The target was F(420)H(2) dehydrogenase subunit O from Methanosarcina mazei.

Target sequence: MTDCDLCGKGIPTVIPVRTYPPLLRFAYPEGVWKGLCETCLDSAQKTYLEVNRNHTSCRRGKCSLCGSKTGVFSVELQIPDFSKGIVRKDVDVCYRCLKLVDEAYIRYKREQIEQDHEQGRIHGHEHVHPH

Starting nanobody, numbered sequentially rather than by an antibody scheme: QVQLVESGGGLVQAGGSLRLSCAASGRISDFSAVGWYRQAPGKQRELVAAILGGVKKSYGDFVKGRFTISRGNAKNTVYLQMNSLSVEDTAVYYCAAAGPDRWAINVYDESTYDYWGQGTQVTVSS

Predicted structure:
Amino acid sequence: MTDCDLCGKGIPTVIPVRTYPPLLRFAYPEGVWKGLCETCLDSAQKTYLEVNRNHTSCRRGKCSLCGSKTGVFSVELQIPDFSKGIVRKDVDVCYRCLKLVDEAYIRYKREQIEQDHEQGRIHGHEHVHPH
Amino acid sequence: QVQLVESGGGLVQAGGSLRLSCAASGRISDFSAVGWYRQAPGKQRELVAAILGGVKKSYGDFVKGRFTISRGNAKNTVYLQMNSLSVEDTAVYYCAAAGPDRWAINVYDESTYDYWGQGTQVTVSS
Repeated sequence: MTDCDLCGKGIPTVIPVRTYPPLLRFAYPEGVWKGLCETCLDSAQKTYLEVNRNHTSCRRGKCSLCGSKTGVFSVELQIPDFSKGIVRKDVDVCYRCLKLVDEAYIRYKREQIEQDHEQGRIHGHEHVHPH
Repeated sequence: QVQLVESGGGLVQAGGSLRLSCAASGRISDFSAVGWYRQAPGKQRELVAAILGGVKKSYGDFVKGRFTISRGNAKNTVYLQMNSLSVEDTAVYYCAAAGPDRWAINVYDESTYDYWGQGTQVTVSS
């Protein structure tokens, strides 16, 4: 099990997101990898789209992914709870990390679509024209 | 291109310690995950330890606190410190790494890792 870097839930598979903590930039110029669950990846990516569409203003805060004290946006996480169903929790994420989440989201969804297509081919139920 | 080279294996008495090293031809920070796997004769390859993003450590259940994975100061090396070794730890130990473009990581899944070393033999005598 690997803990999600936003909600803390232990999961077998995480989506890697490269971040750039400012205090580590000389030690790790290539960045530091974080791992997100699919639900938190979706939530942060939706926030990125909303921020861009609405020109949402940031507020000062500390980014939950890179630790920067900078302009941040609130990301609403939906955390499954056996007794309460879904618990909502807000975390702060800076614009740069939201953009990095969007890049990881696109890569993840593209690869998911390719995996589903290959499974359809293997089972003989291809719904996409070949060639 | 990317090469992973293990070293530090050998013969050790039960109760002893070894430190394995994995040197990459590039920077370890370019990999989203780096891990150690082992394979004893006639057994399936299994996770010993993994480090995701240089910070998140995972271990196989059999490790029980005896082994520690860490990154070296040189940024191209990962270590496995193995303490309290027993005969059951006798195996070939492999270094493995997931590339920067990996879309999903399960450190316990061999298919996560794009690059594998040739392995180093660890033999524990009673």

Every structure and every verdict on binding here came from computation, not from experiment.

The first mutant was P100Q in CDR3, where the proline lay against target W33. Against the starting design, P100Q was predicted to leave binding about unchanged. The glutamine gave up W33 and only grazed target R18, while binder V55 and K56 gained contacts that may have offset the loss. The starting design remained the incumbent.

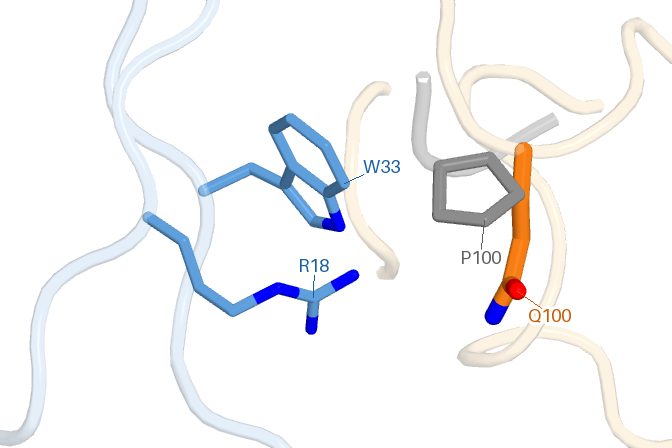
P100Q beside target R18 and W33, with the old side chain gray, the new one orange and target residues blue. Here and below, any dashes link polar atoms that lie close in one sampled model; the text goes by what most predictions agree on, which may be fewer bonds.

L52T/A104V changed a CDR2 leucine that brushed target T2, V14, W33 and G35, and a CDR3 alanine that brushed target T13, V14, P16 and Y108. The result, as modelled, was likely a poorer binder than the incumbent. V104 settled against target T13 and Y108, but T52 kept only a faint contact with T2. The shorter, more polar threonine may have left a gap, though the two edits were not separated. Neither was kept.

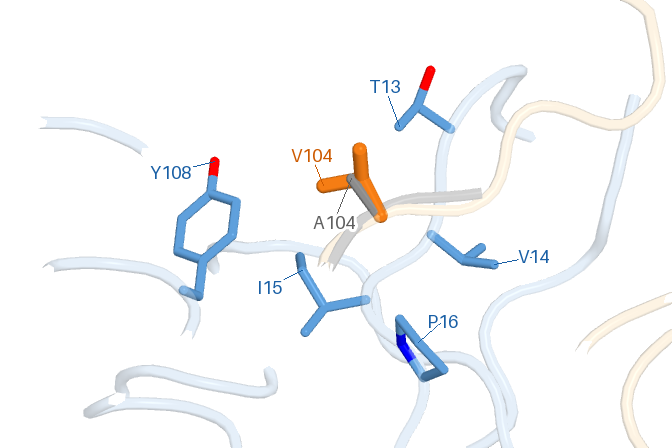
A104V with target T13, V14, I15, P16 and Y108.

A104S added a hydroxyl to the same loosely seated alanine. This mutant was expected to bind far less strongly than the incumbent and was dropped. Serine skimmed the same target residues, so the contacts did not explain so large a loss. One possibility was that the hydroxyl was shielded from water without finding a hydrogen-bond partner.

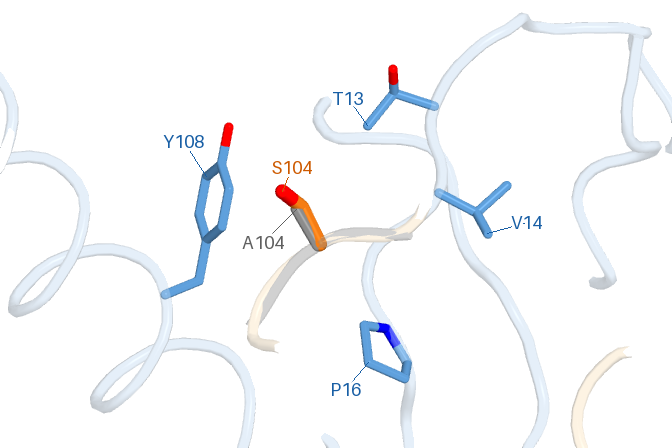
A104S with target T13, V14, P16 and Y108.

G54P replaced a CDR2 glycine that had no consistent contact with the target. The edit greatly strengthened predicted binding, and the mutant became the incumbent. The proline rested against target Y28 and V32. Binder F31 also gained a backbone hydrogen bond to target W33, while binder L52 and K56 drew up against target W33 and T2, respectively. Proline plausibly covered an unused hydrophobic patch and stiffened the loop.

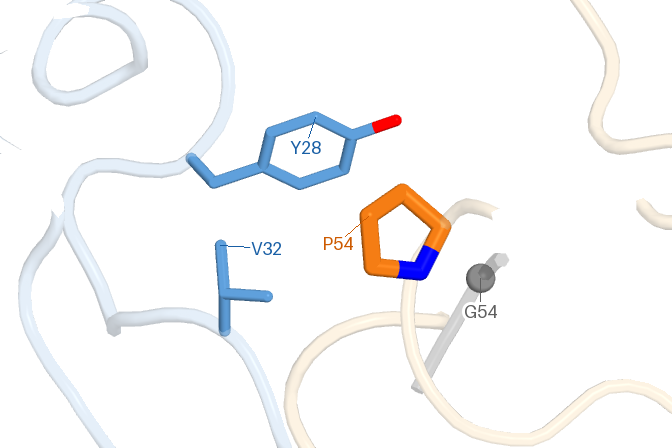
G54P with target Y28 and V32.

S32P/A104L altered a CDR1 serine touching target P16 and W33, along with the CDR3 alanine, which now met target Y108. Against the incumbent, the pair was predicted to give a slightly better binder, and both edits were carried forward. P32 held on to target W33, and L104 reached T13 as well as Y108. Binder D30 gained a salt bridge to target R18, although binder F31 and L52 loosened their hold on W33. That trade might explain the small gain, which this mutant alone could not assign to either edit.

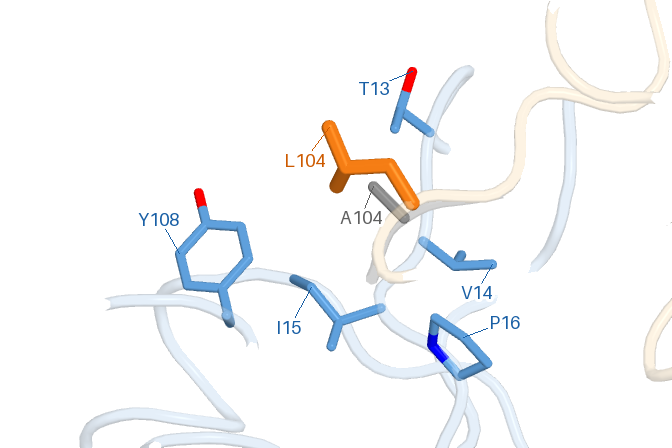
A104L with target T13, V14, I15, P16 and Y108.

P54H/L104I exchanged the proline on target Y28 and V32 and the leucine on target T13 and Y108. The prediction put this binder about on par with the incumbent, which stayed. Both new side chains kept those partners, suggesting some freedom of shape at these sites. The binder's own Y108 gained a hydrogen bond to the backbone of target M1, while binder D30 lost its salt bridge.

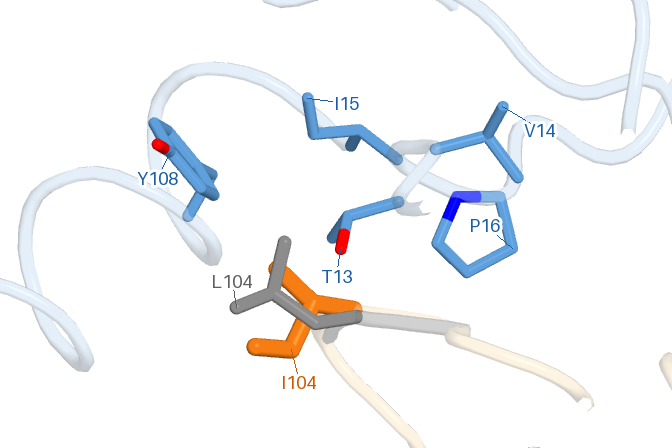
L104I with target T13, V14, I15, P16 and Y108.

W103F changed the CDR3 tryptophan that lay along a target helix at Y108, E111, Q112 and Q115. The mutant was predicted to bind less strongly and was set aside. Phenylalanine made firm contact only with target R107 and E111, and its smaller ring presumably could not span the helix as the indole had.

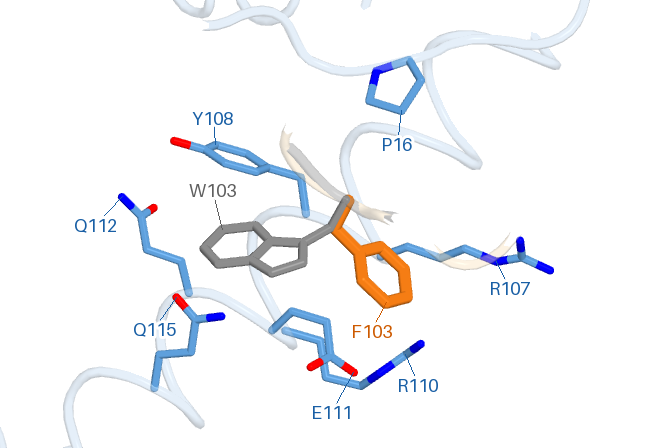
W103F with target P16 and helix residues including R107, Y108, E111, Q112 and Q115.

W103Y put tyrosine in place of the same helix-facing tryptophan. It slightly weakened modelled binding, so tryptophan stayed. Tyrosine touched target R107, Y108, E111 and Q112 but missed Q115. Its longer reach than phenylalanine may have accounted for the milder penalty.

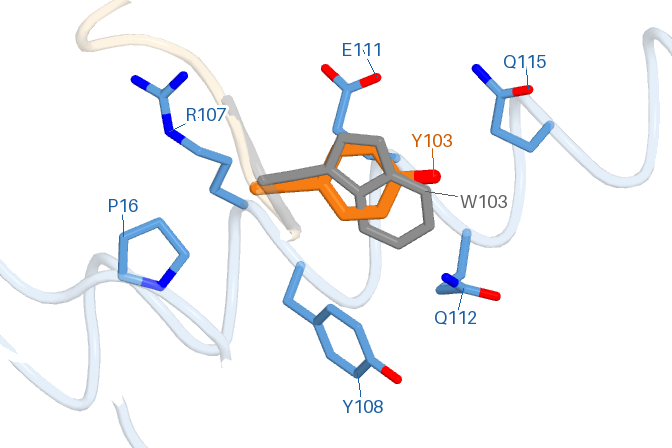
W103Y with target P16, R107, Y108, E111, Q112 and Q115.

P32S returned the CDR1 proline on target W33 to serine, leaving L104 in place. Against the incumbent, the reversion was predicted to make a poorer binder, and it was not kept. Serine still touched W33, but the salt bridge from binder D30 to target R18 disappeared. Proline perhaps helped shape CDR1 in this background, and it now looked the likelier source of the gain from S32P/A104L.

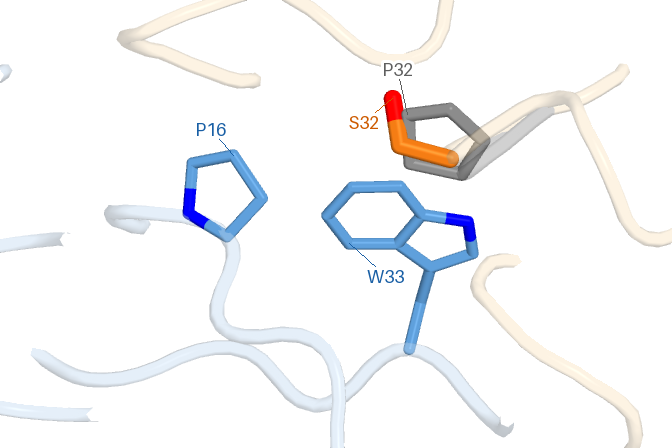
P32S with target P16 and W33.

W103H revisited the tryptophan covering target Y108, E111, Q112 and Q115. As computed, the product was likely a poorer binder than the incumbent, and it was discarded. Histidine met target R107, Y108 and E111 but fell short of Q112 and Q115, again consistent with this helix preferring a broad ring.

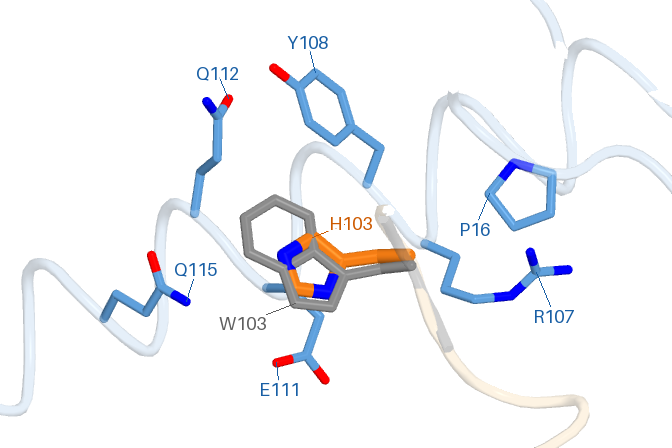
W103H with target P16, R107, Y108, E111, Q112 and Q115.

L52F enlarged the CDR2 leucine, which only skimmed target T2, V14, W33, K34 and G35. The mutant was expected to bind more strongly, and it became the incumbent. Phenylalanine pressed against all of those residues and P16 too, with no contacts gained or lost elsewhere. The ring appeared to fill a space over the target's strands that leucine had left partly open, which also fitted the contacts lost earlier with threonine.

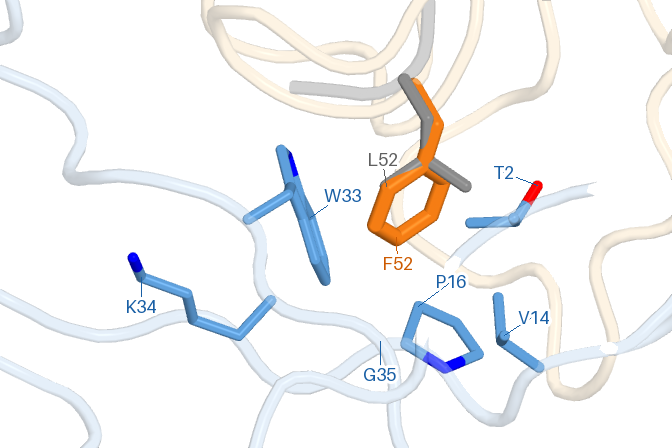
L52F with target T2, V14, P16, W33, K34 and G35.

P32S/L104A reverted both the proline on target W33 and the leucine on target T13, I15 and Y108. Together the edits left computed binding about unchanged, and the incumbent stood. S32 still met W33, while A104 retained only Y108. Backbone hydrogen bonding to target W33 shifted from binder D30 to S29 and F31, possibly compensating for the lost side-chain contacts.

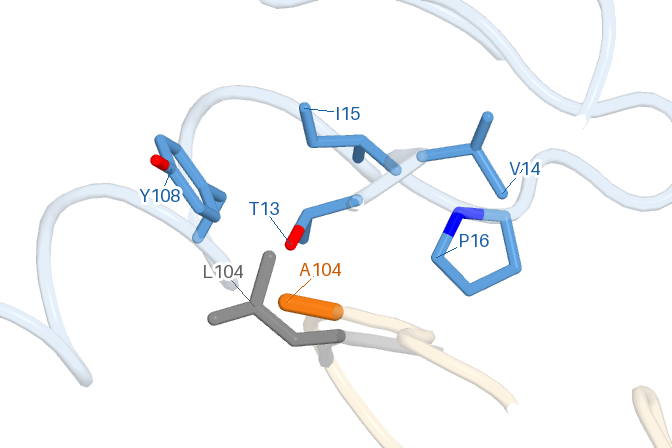
L104A with target T13, V14, I15, P16 and Y108.

P32S was then made alone, removing the proline beside target W33 with F52 present. Against the incumbent, it was predicted to bind about equally well, and proline was retained. Serine kept the W33 contact, binder F31 gained a backbone hydrogen bond to that residue, and this time binder D30 kept its salt bridge. The value of P32 therefore seemed to depend on the residue at binder position 52, which also faced W33.

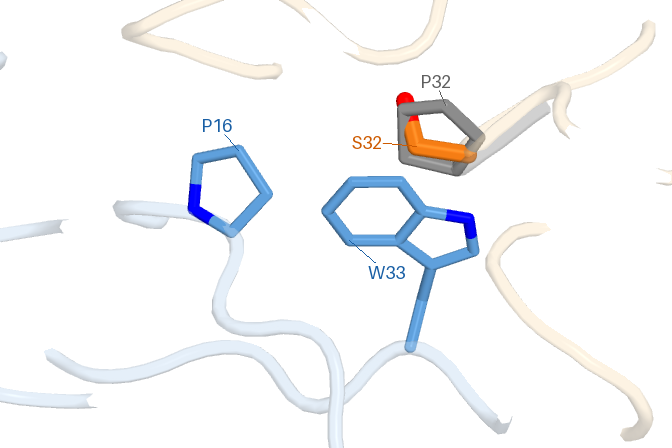
P32S with target P16 and W33.

L104I swapped the leucine touching target T13, I15 and Y108 for its isomer. The modelled binder was likely on par with the incumbent, and the edit was not adopted. Isoleucine kept T13 and Y108 but lost I15, which suggested that this contact mattered little.

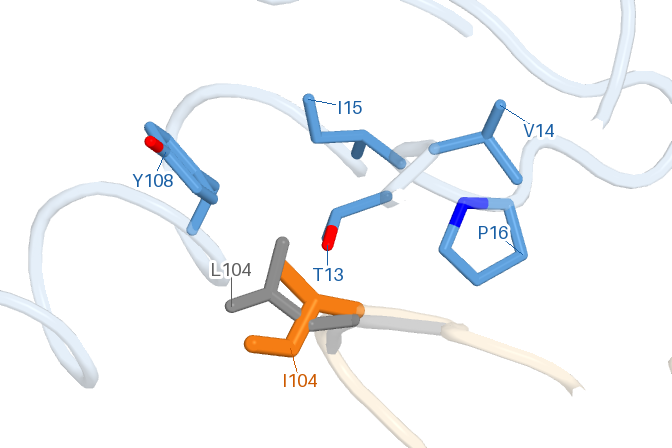
L104I with target T13, V14, I15, P16 and Y108.

The best design overall carried S32P/L52F/G54P/A104L. It was predicted to bind far better than the starting nanobody, with a confidently modelled interface.

Final sequence: QVQLVESGGGLVQAGGSLRLSCAASGRISDFPAVGWYRQAPGKQRELVAAIFGPVKKSYGDFVKGRFTISRGNAKNTVYLQMNSLSVEDTAVYYCAAAGPDRWLINVYDESTYDYWGQGTQVTVSS

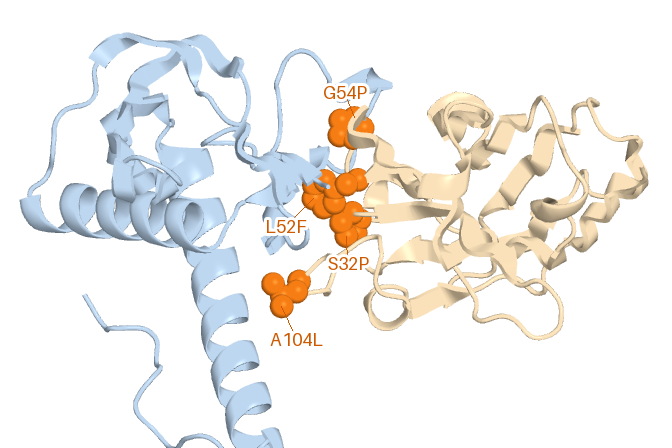
The final complex, with the target pale blue, the binder pale orange and the S32P/L52F/G54P/A104L side chains as orange spheres.

The predictions favored a binder that covered the target's hydrophobic surface closely. The clearest gains lay in CDR2, with proline at 54 against target Y28 and V32, and phenylalanine at 52 among target V14, P16 and W33. Histidine also appeared acceptable at 54, though it was tried only in a pair. In CDR3, tryptophan at 103 suited the target helix best, and position 104 accepted nonpolar alanine, leucine or isoleucine. Proline at 32 helped alongside L52 but appeared optional alongside F52.

The favored design also held salt bridges from binder R27, D30 and K56 to target E30, R18 and D5, respectively, and a backbone hydrogen bond from binder I105 to target V14, although none of these positions was edited. The predictions argued against serine at 104, smaller rings at 103, glycine at 54 and, less certainly, a short polar side chain at 52.